# Designing a nanobody against MreB, one substitution at a time

The target is the rod shape-determining protein MreB from Halomonadaceae, in a sequence that may be one domain of it.

Target sequence: MLTLLQDDVMIDVRVAAEGRDDECEAIVRPATDRQRHDLGRAAVGQAWMAWTPTGSELRTIKFMPPKPLRDRDSRELLKSYRFALRVAETYEVTTLALPLPEQAGLSRPEEVLEGELIHTLLGECGALRHLRHLRLHASGEQEAVRYADRLADHQRRHGQSA

Starting nanobody, numbered sequentially along the chain: QVQLVESGGGLVQAGGSLRLSCAASGATSSLKVMTWFRQAPGKEREFVAAVNLNDGGTTYLPSVKGRFTISRDNAKNTVYLQMSSLKPEDTAVYYCGGNGIPGAVFSEQYDYWGQGTQVTVSS

Predicted starting complex, target first:
């Protein structure tokens, strides 16, 4: 549908569906409730590579956004996404699936924070030497449209500089 | 509290090998992961390799995979980094880190650090 090119990274938005995750080399998944319990609040905002062996299997990056999501937790939300991208860069990932907040099991962020999230993701692209395709997974059409519109708005604002 | 002490650094010619050691002491039963990072002059600490102390799983920076091997001596609370096919770009101070989120690749995610050991690879 909508595809944006930012610093040589192709970005699109798709509704997450079973059997579509294997289109990317790696996928970001939120920490489970058990992992949140075991790692505690100190791990909120962090990301890491899952300890999976090998081979041609889909590589999994875990991240821990704040849950529940509250206004004062906006920095930790953005940090968790930024760190997920940096884990992907560390492992030289070229195609990555990244869940949008509702797909990651969070409540919908406030409208300003949704904009800040897109700005944060686009801002990281200049530092990603290996990533070529970032697929944003939405929980459904409503989330997909909101973030696709924000990508389009960002491109218009920054692509129209004189 | 955990103390980590690295050893085994030195000067080696390109193509050579070194083995680094990291000895852990203190409250070592709380350690779940040990890692090697390196820092070249003027750069940030860079993840190199880690081992999960519970299941033995390992992970490596892609540029060292196949050349470096991280391992553990269960009896000695010691972790090793066997480095082979060394290149001048491997020149750095190598740091041992302990405990963090298993799979973590950023230095801020580790609680304990050693003093570092210098590795210099000449051409």
């Amino acid at each position: 549908m909508l595809t944006l090119l930012q610093d040589d990274v192709m970005i699109d938005v798709r509704v997450a569906a079973e059997g579509r995750d294997d289109e990317c080399e790696a996928i970001v998944r939120p920490a489970t409730d058990r992992q949140r319990h075991d790692l505690g609040r100190a791990a909120v905002g962090q990301a890491w590579m899952a300890w999976t062996p090998t081979g041609s299997e889909l590589r999994t990056i875990k991240f821990m956004p704040p849950k529940p999501l509250r206004d004062r937790d906006s920095r930790e939300l953005l940090k968790s996404y930024r760190f997920a991208l940096r884990v992907a860069e560390t492992y030289e990932v070229t195609t990555l699936a990244l869940p949008l907040p509702e797909q990651a099991g969070l409540s919908r962020p406030e409208e300003v924070l949704e904009g800040e999230l897109i700005h944060t993701l686009l801002g990281e692209c200049g530092a990603l030497r290996h990533l070529r395709h970032l697929r944003l997974h939405a929980s459904g059409e409503q989330e997909a449209v909101r973030y696709a519109d924000r990508l389009a708005d960002h491109q218009r604002r920054h692509g129209q500089s004189a | 509290q955990v103390q980590l002490v690295e050893s085994g650094g030195g000067l080696v010619q390109a193509g050579g090998s070194l083995r680094l050691s990291c000895a852990a002491s203190g409250a070592t039963s709380s350690l779940k992961v040990m890692t090697w990072f390196r820092q070249a002059p003027g750069k940030e600490r860079e993840f190199v390799a880690a081992v999960n102390l519970n299941d033995g799983g390992t992970t490596y920076l892609p540029s060292v995979k196949g050349r470096f091997t991280i391992s553990r001596d269960n009896a000695k609370n010691t972790v090793y980094l066997q480095m082979s096919s060394l290149k001048p770009e491997d020149t750095a101070v190598y740091y041992c880190g302990g405990n963090g989120i298993p799979g973590a690749v950023f230095s801020e995610q580790y609680d304990y650090w050693g003093q570092g050991t210098q590795v210099t690879v000449s051409s």

Every structure and every outcome below is a computed prediction; no binding was measured in an assay.

## Step 1: G103R

This substitution puts a long, positively charged arginine in place of glycine in the binder's CDR3 loop. The variant is predicted to bind much more weakly, so the starting design remains the current lead. In the lead, Gly103 forms a backbone-to-backbone hydrogen bond with the target's Met49. With Arg103, the model no longer places this residue reliably against the target. A likely factor is size: glycine has no side chain, and arginine needs room that this spot may not offer.

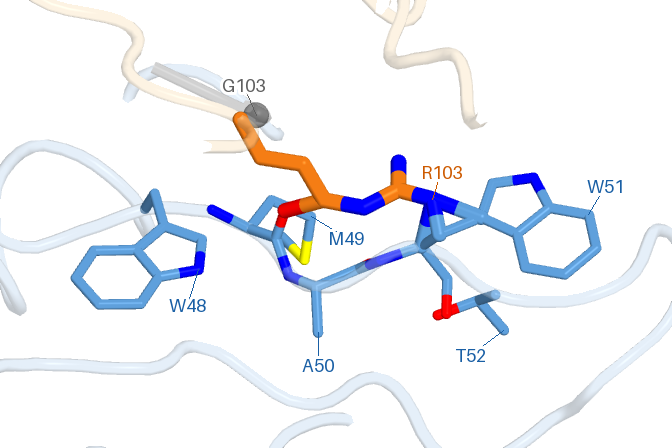
Close-up of G103R, with the old side chain in gray, the new one in orange and target residues including Trp48, Met49 and Trp51 in blue. Dashes in these pictures mark polar contacts in a single prediction; the text goes by what most predictions agree on, which may be fewer bonds.

## Step 2: A104N and V105I

Two neighboring CDR3 residues change together: a small alanine becomes polar asparagine, and valine becomes the slightly larger isoleucine. Computed binding goes down, and the lead is unchanged. Ile105 keeps the contacts Val105 had, with the target's Val87, Thr90 and Tyr91. Asn104 gains hydrogen bonds to Gln46 and to the backbone of Ala47, but the binder's Gln109 loses its own bonds to those same two residues. The new polar contacts may therefore replace old ones rather than add to them. The pair was tested together, so neither substitution can be blamed alone.

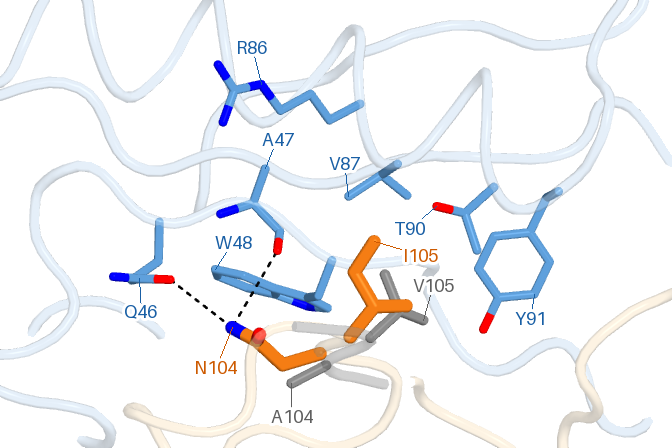
Close-up of A104N and V105I, with target residues including Gln46, Ala47, Val87 and Thr90.

## Step 3: I101V

Here a CDR3 isoleucine is trimmed to valine, which is also nonpolar but slightly smaller. The modelled interaction gets much weaker, and the lead stays as it was. Ile101 touches the target's Leu39, Ala43, Gln46 and Trp48; Val101 keeps only Trp48. The shorter side chain probably fills this largely nonpolar patch less well.

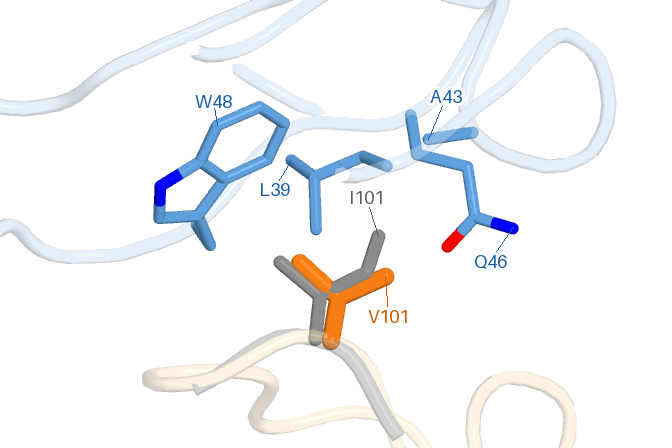
Close-up of I101V, with target residues Leu39, Ala43, Gln46 and Trp48.

## Step 4: K32N and N99G

This pair swaps a charged lysine for a neutral asparagine in CDR1, and an asparagine for glycine in CDR3. The variant is predicted to bind more tightly and becomes the current lead, carrying both substitutions forward. The contacts don't explain why. Neither position touches the target steadily before or after, and two contacts elsewhere disappear: the binder's Ile101 with Leu39, and its Pro102 with Trp51. Nor can the benefit be assigned to one substitution, since they were never separated.

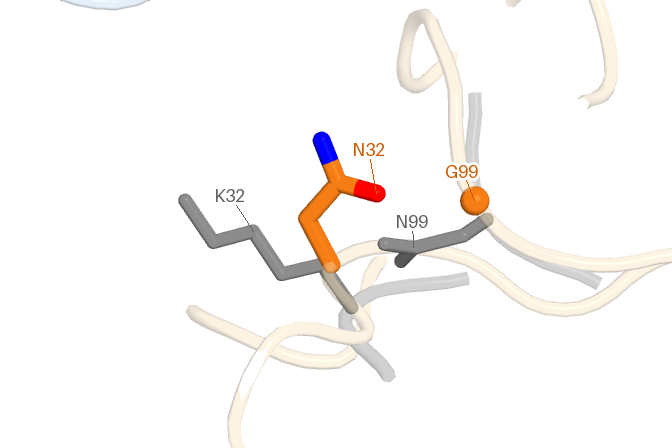
Close-up of K32N and N99G, where no target residue is close enough to be drawn.

## Step 5: G103V and A104V

Two small adjacent residues in CDR3 both become valine, a bulkier nonpolar residue. Computed binding falls sharply, and the lead from step 4 stands. In that lead, Gly103 still shares its backbone hydrogen bond with the target's Met49, while Ala104 only grazes Trp48. In the variant, neither valine has a dependable position. Added bulk at a tight point of contact is a plausible cause, although the test can't say which valine matters more.

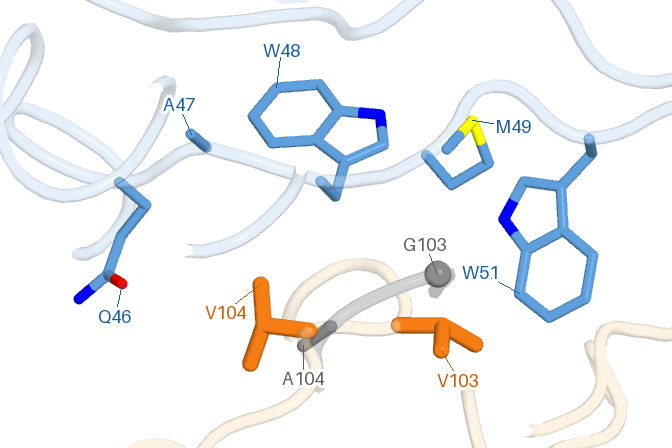
Close-up of G103V and A104V, with target residues including Trp48, Met49 and Trp51.

## Step 6: G103P

Glycine 103 is replaced by proline, whose ring makes the backbone more rigid. The result is a much weaker predicted interaction, and the lead does not change. The backbone hydrogen bond between Gly103 and the target's Met49 is no longer modelled with any confidence. Proline is both larger and stiffer than glycine, and either property could disturb a contact that depends on the backbone.

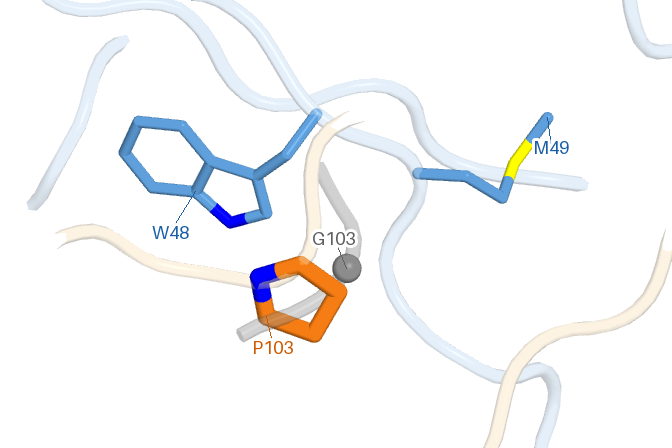
Close-up of G103P, with target residues Trp48 and Met49.

## Step 7: G103N

Now the same glycine becomes asparagine, a modest-sized polar residue that can form hydrogen bonds through its side chain. It is predicted to bind much more weakly, so the lead is kept. This time the residue does have a clear contact: the Asn103 side chain bonds to the backbone of the target's Met49, in place of the earlier backbone-to-backbone bond. Around it, the binder's Pro102 gains Leu39 while its Phe106 loses Phe83. A side-chain bond to the same target residue is apparently no substitute for the original, perhaps because the added side chain shifts the loop.

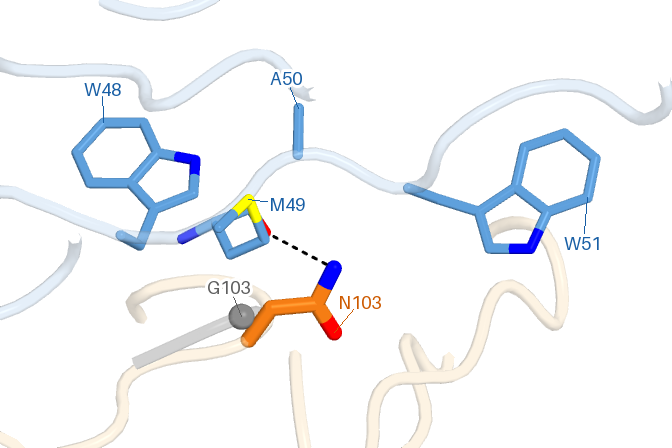
Close-up of G103N, with target residues Trp48, Met49, Ala50 and Trp51.

## Step 8: T59Y

In CDR2, a small threonine becomes tyrosine, which is larger and aromatic. Predicted binding improves, and T59Y joins the current lead. Thr59 made a hydrogen bond to the target's Tyr91. Tyr59 gives that up and lies against Met49 and Trp51 instead. The likely gain is the broad aromatic surface, which suits two large, mostly nonpolar neighbors.

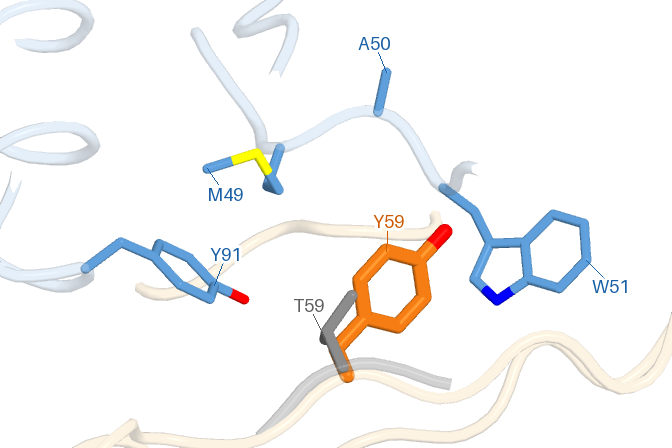
Close-up of T59Y, with target residues Met49, Ala50, Trp51 and Tyr91.

## Step 9: I101Y and G103Q

Two CDR3 positions change at once: isoleucine 101 becomes tyrosine, and glycine 103 becomes glutamine. The modelled interaction weakens greatly, leaving the lead in place. Ile101 had been touching the target's Ala43, Gln46 and Trp48, and Gly103 had its backbone bond to Met49. Neither replacement settles into a trustworthy position. Both are bulkier than what they replace, which may be the problem, but their effects can't be separated here.

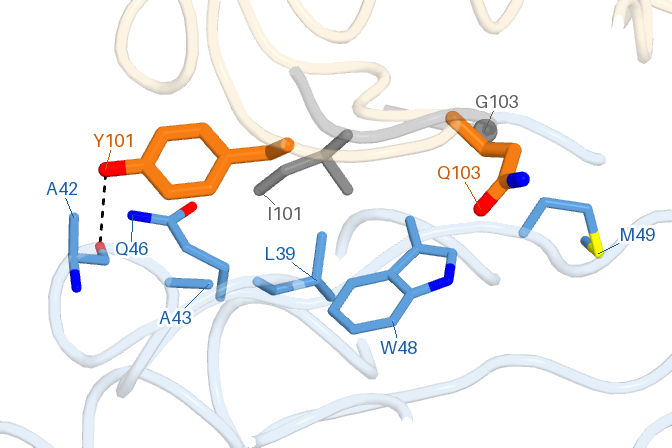
Close-up of I101Y and G103Q, with target residues including Ala43, Gln46, Trp48 and Met49.

## Step 10: P102W

A CDR3 proline becomes tryptophan, the largest of the natural side chains. Computed binding drops a long way, and the lead holds. Pro102 makes only slight contact with the target's Trp48 and Met49, whereas Trp102 rests firmly against Trp51. Taken alone, that new aromatic contact looks favorable, so the contacts at this position don't account for the loss. Crowding within the loop is one possibility.

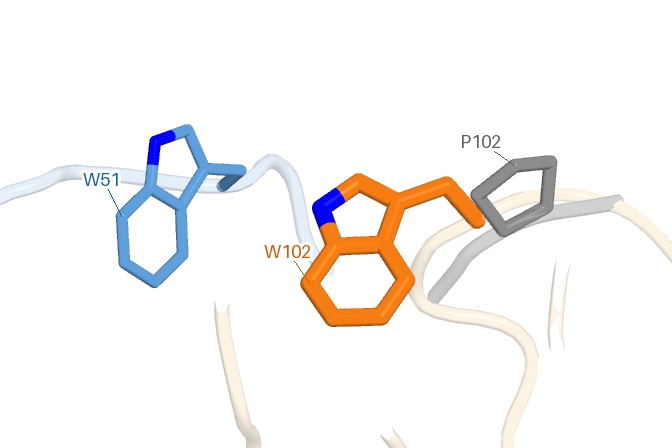
Close-up of P102W, with target residue Trp51.

## Step 11: Q109Y

Glutamine 109, near the end of CDR3, becomes tyrosine, exchanging a flexible amide for an aromatic ring. The variant is predicted to bind far less tightly, and the lead is retained. The Gln109 side chain hydrogen-bonds to the target's Gln46 and to the backbone of Ala47. Tyr109 has no reliably modelled position from which to replace those bonds. Tyrosine's single hydroxyl group is probably a poor stand-in for an amide that serves two partners.

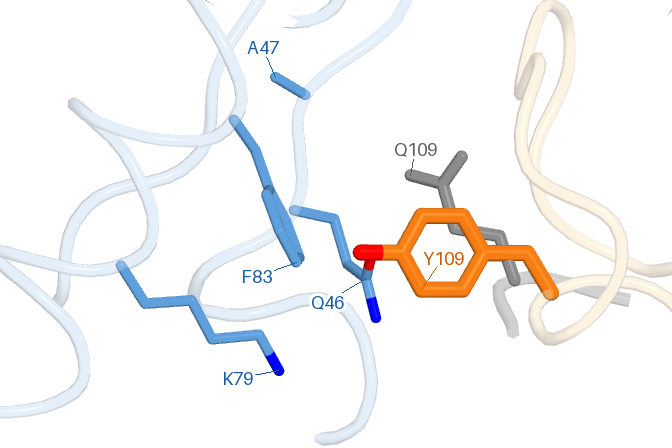
Close-up of Q109Y, with target residues Gln46, Ala47, Lys79 and Phe83.

## Step 12: F106M

This CDR3 substitution trades a rigid aromatic ring for methionine's flexible, nonpolar chain. Computed binding goes up, and F106M is carried forward in the new lead. Phe106 lay against the target's Phe83, Arg86 and Val87; Met106 keeps the first two and releases Val87. Meanwhile, the binder's Gln109 gains contact with Phe83. Methionine's flexibility may let it share this surface with its neighbor more easily.

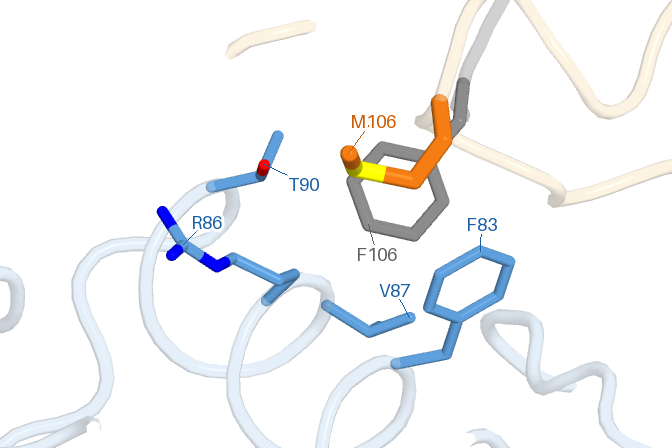
Close-up of F106M, with target residues Phe83, Arg86, Val87 and Thr90.

## Step 13: E108T

A negatively charged CDR3 glutamate becomes threonine, which is smaller and neutral. Predicted binding stays about the same, and the lead is not replaced. Glu108 rests against the target's Phe83, while Thr108 only brushes it. Losing most of that contact at so little cost suggests it contributes little in the model.

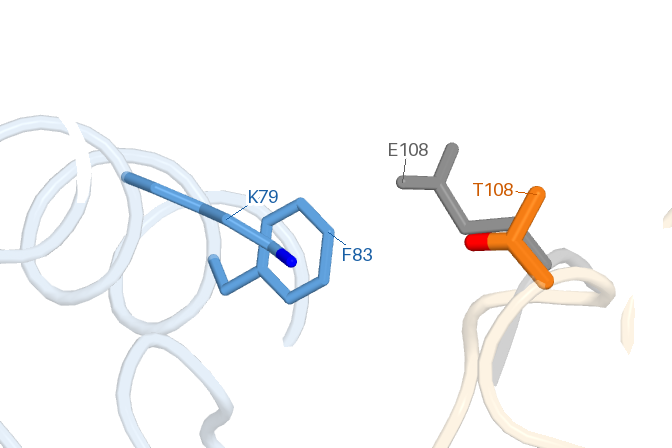
Close-up of E108T, with target residues Lys79 and Phe83.

## Step 14: P102A and V105D

Proline 102 shrinks to alanine, while valine 105 becomes aspartate, which is negatively charged. The pair is predicted to bind much more weakly, and the lead remains. Pro102 contributes only light contact with the target's Trp48 and Met49, but Val105 sits against Val87 and Thr90. Neither new residue is placed with confidence. Putting a charge where a nonpolar side chain met Val87 is a reasonable suspect, though P102A could also contribute.

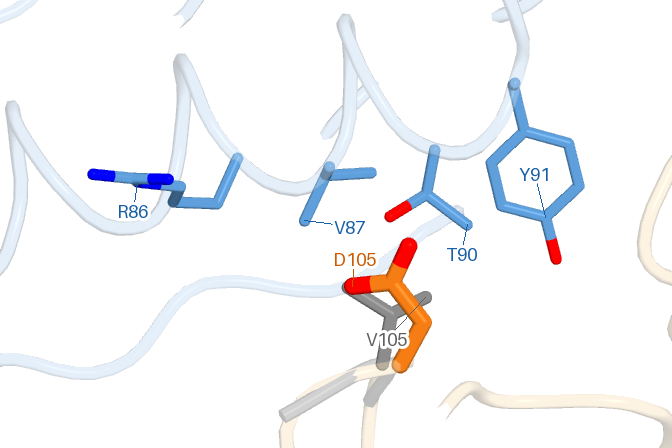
Close-up of V105D, laid onto the earlier design's pose, with target residues Arg86, Val87, Thr90 and Tyr91.

## Step 15: A104W

Alanine 104 becomes tryptophan, a very large increase in size. The modelled interaction becomes much weaker, and the lead is unchanged. Ala104 barely meets the target's Ala47 and Trp48, while Trp104 makes fuller contact with Gln46 and Trp48. The binder's Phe47 and Leu61 also gain Thr90, but its Ile101 loses Ala43 and Gln46. The bulky newcomer may be displacing isoleucine from its place.

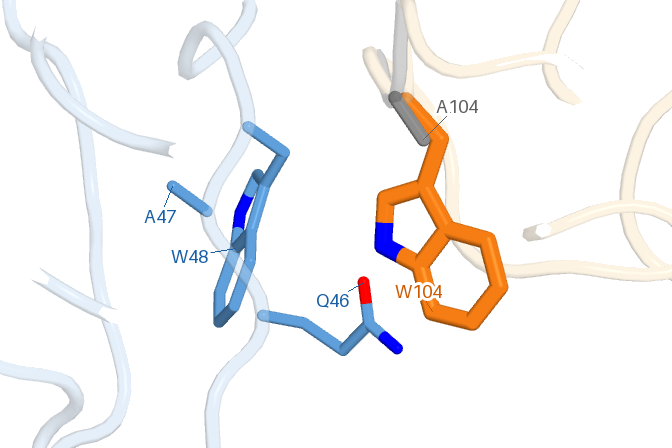
Close-up of A104W, with target residues Gln46, Ala47 and Trp48.

## Step 16: V105Y

Valine 105 becomes tyrosine, which is larger, aromatic and partly polar. Binding is predicted to be far weaker, so the lead from step 12 stands. Val105 contacts the target's Val87 and Thr90; Tyr105 has no dependable placement there. A compact site that suits valine may simply lack space for the ring.

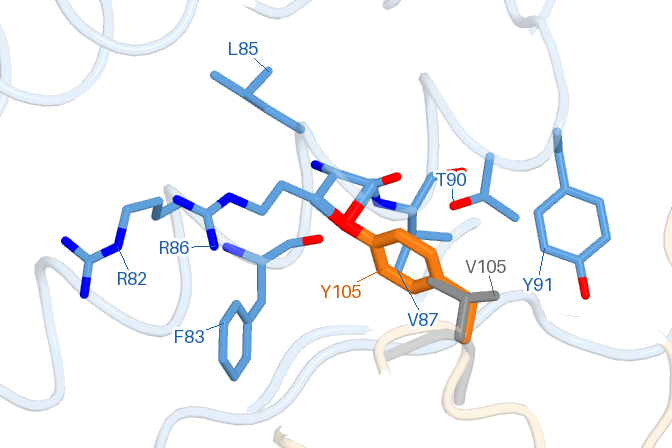
Close-up of V105Y, with target residues including Arg86, Val87, Thr90 and Tyr91.

## The final design

The best design overall is the lead from step 12, which combines K32N, N99G, T59Y and F106M. It is predicted to bind far more tightly than the starting nanobody, with a confidently modelled interface.

Final sequence: QVQLVESGGGLVQAGGSLRLSCAASGATSSLNVMTWFRQAPGKEREFVAAVNLNDGGTYYLPSVKGRFTISRDNAKNTVYLQMSSLKPEDTAVYYCGGGGIPGAVMSEQYDYWGQGTQVTVSS

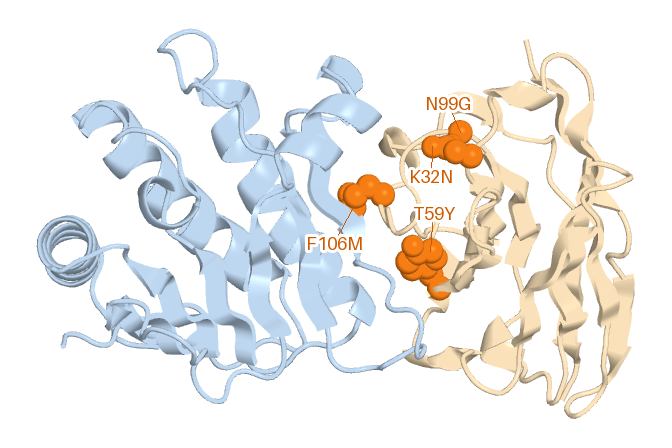
The whole final complex, with the target in pale blue, the binder in pale orange and the side chains that differ from the start as orange spheres.

## What this target wants from a binder

The predictions favor a CDR3 that fits closely, with CDR2 in support. Position 103 should stay glycine: all five replacements tried there coincide with much weaker predicted binding, three of them as single substitutions, and even a new side-chain bond to the target's Met49 doesn't compensate.

Position 101 favors isoleucine against Ala43, Gln46 and Trp48. Valine alone is too small, while tyrosine was tested only alongside a change at 103. Position 105 favors compact, nonpolar valine beside Val87 and Thr90. Tyrosine does badly there by itself; isoleucine and aspartate also appear in weaker variants, but only in pairs. Position 109 favors glutamine, whose side chain bonds to Gln46 and the backbone of Ala47.

Larger side chains help only in certain places. Tyrosine at 59 suits Met49 and Trp51, and flexible methionine at 106 suits Phe83 and Arg86. Tryptophan at 102 or 104 gains contacts yet is predicted to weaken binding, so proline and small alanine are the safer choices. Position 108 tolerates change, at least to threonine. The K32N and N99G pair helps for reasons the contacts don't reveal.

The main things to avoid are bulk at the tight points of CDR3 and the loss of Gln109's hydrogen bonds. A new contact is no guarantee of stronger predicted binding if it disturbs the ones already in place.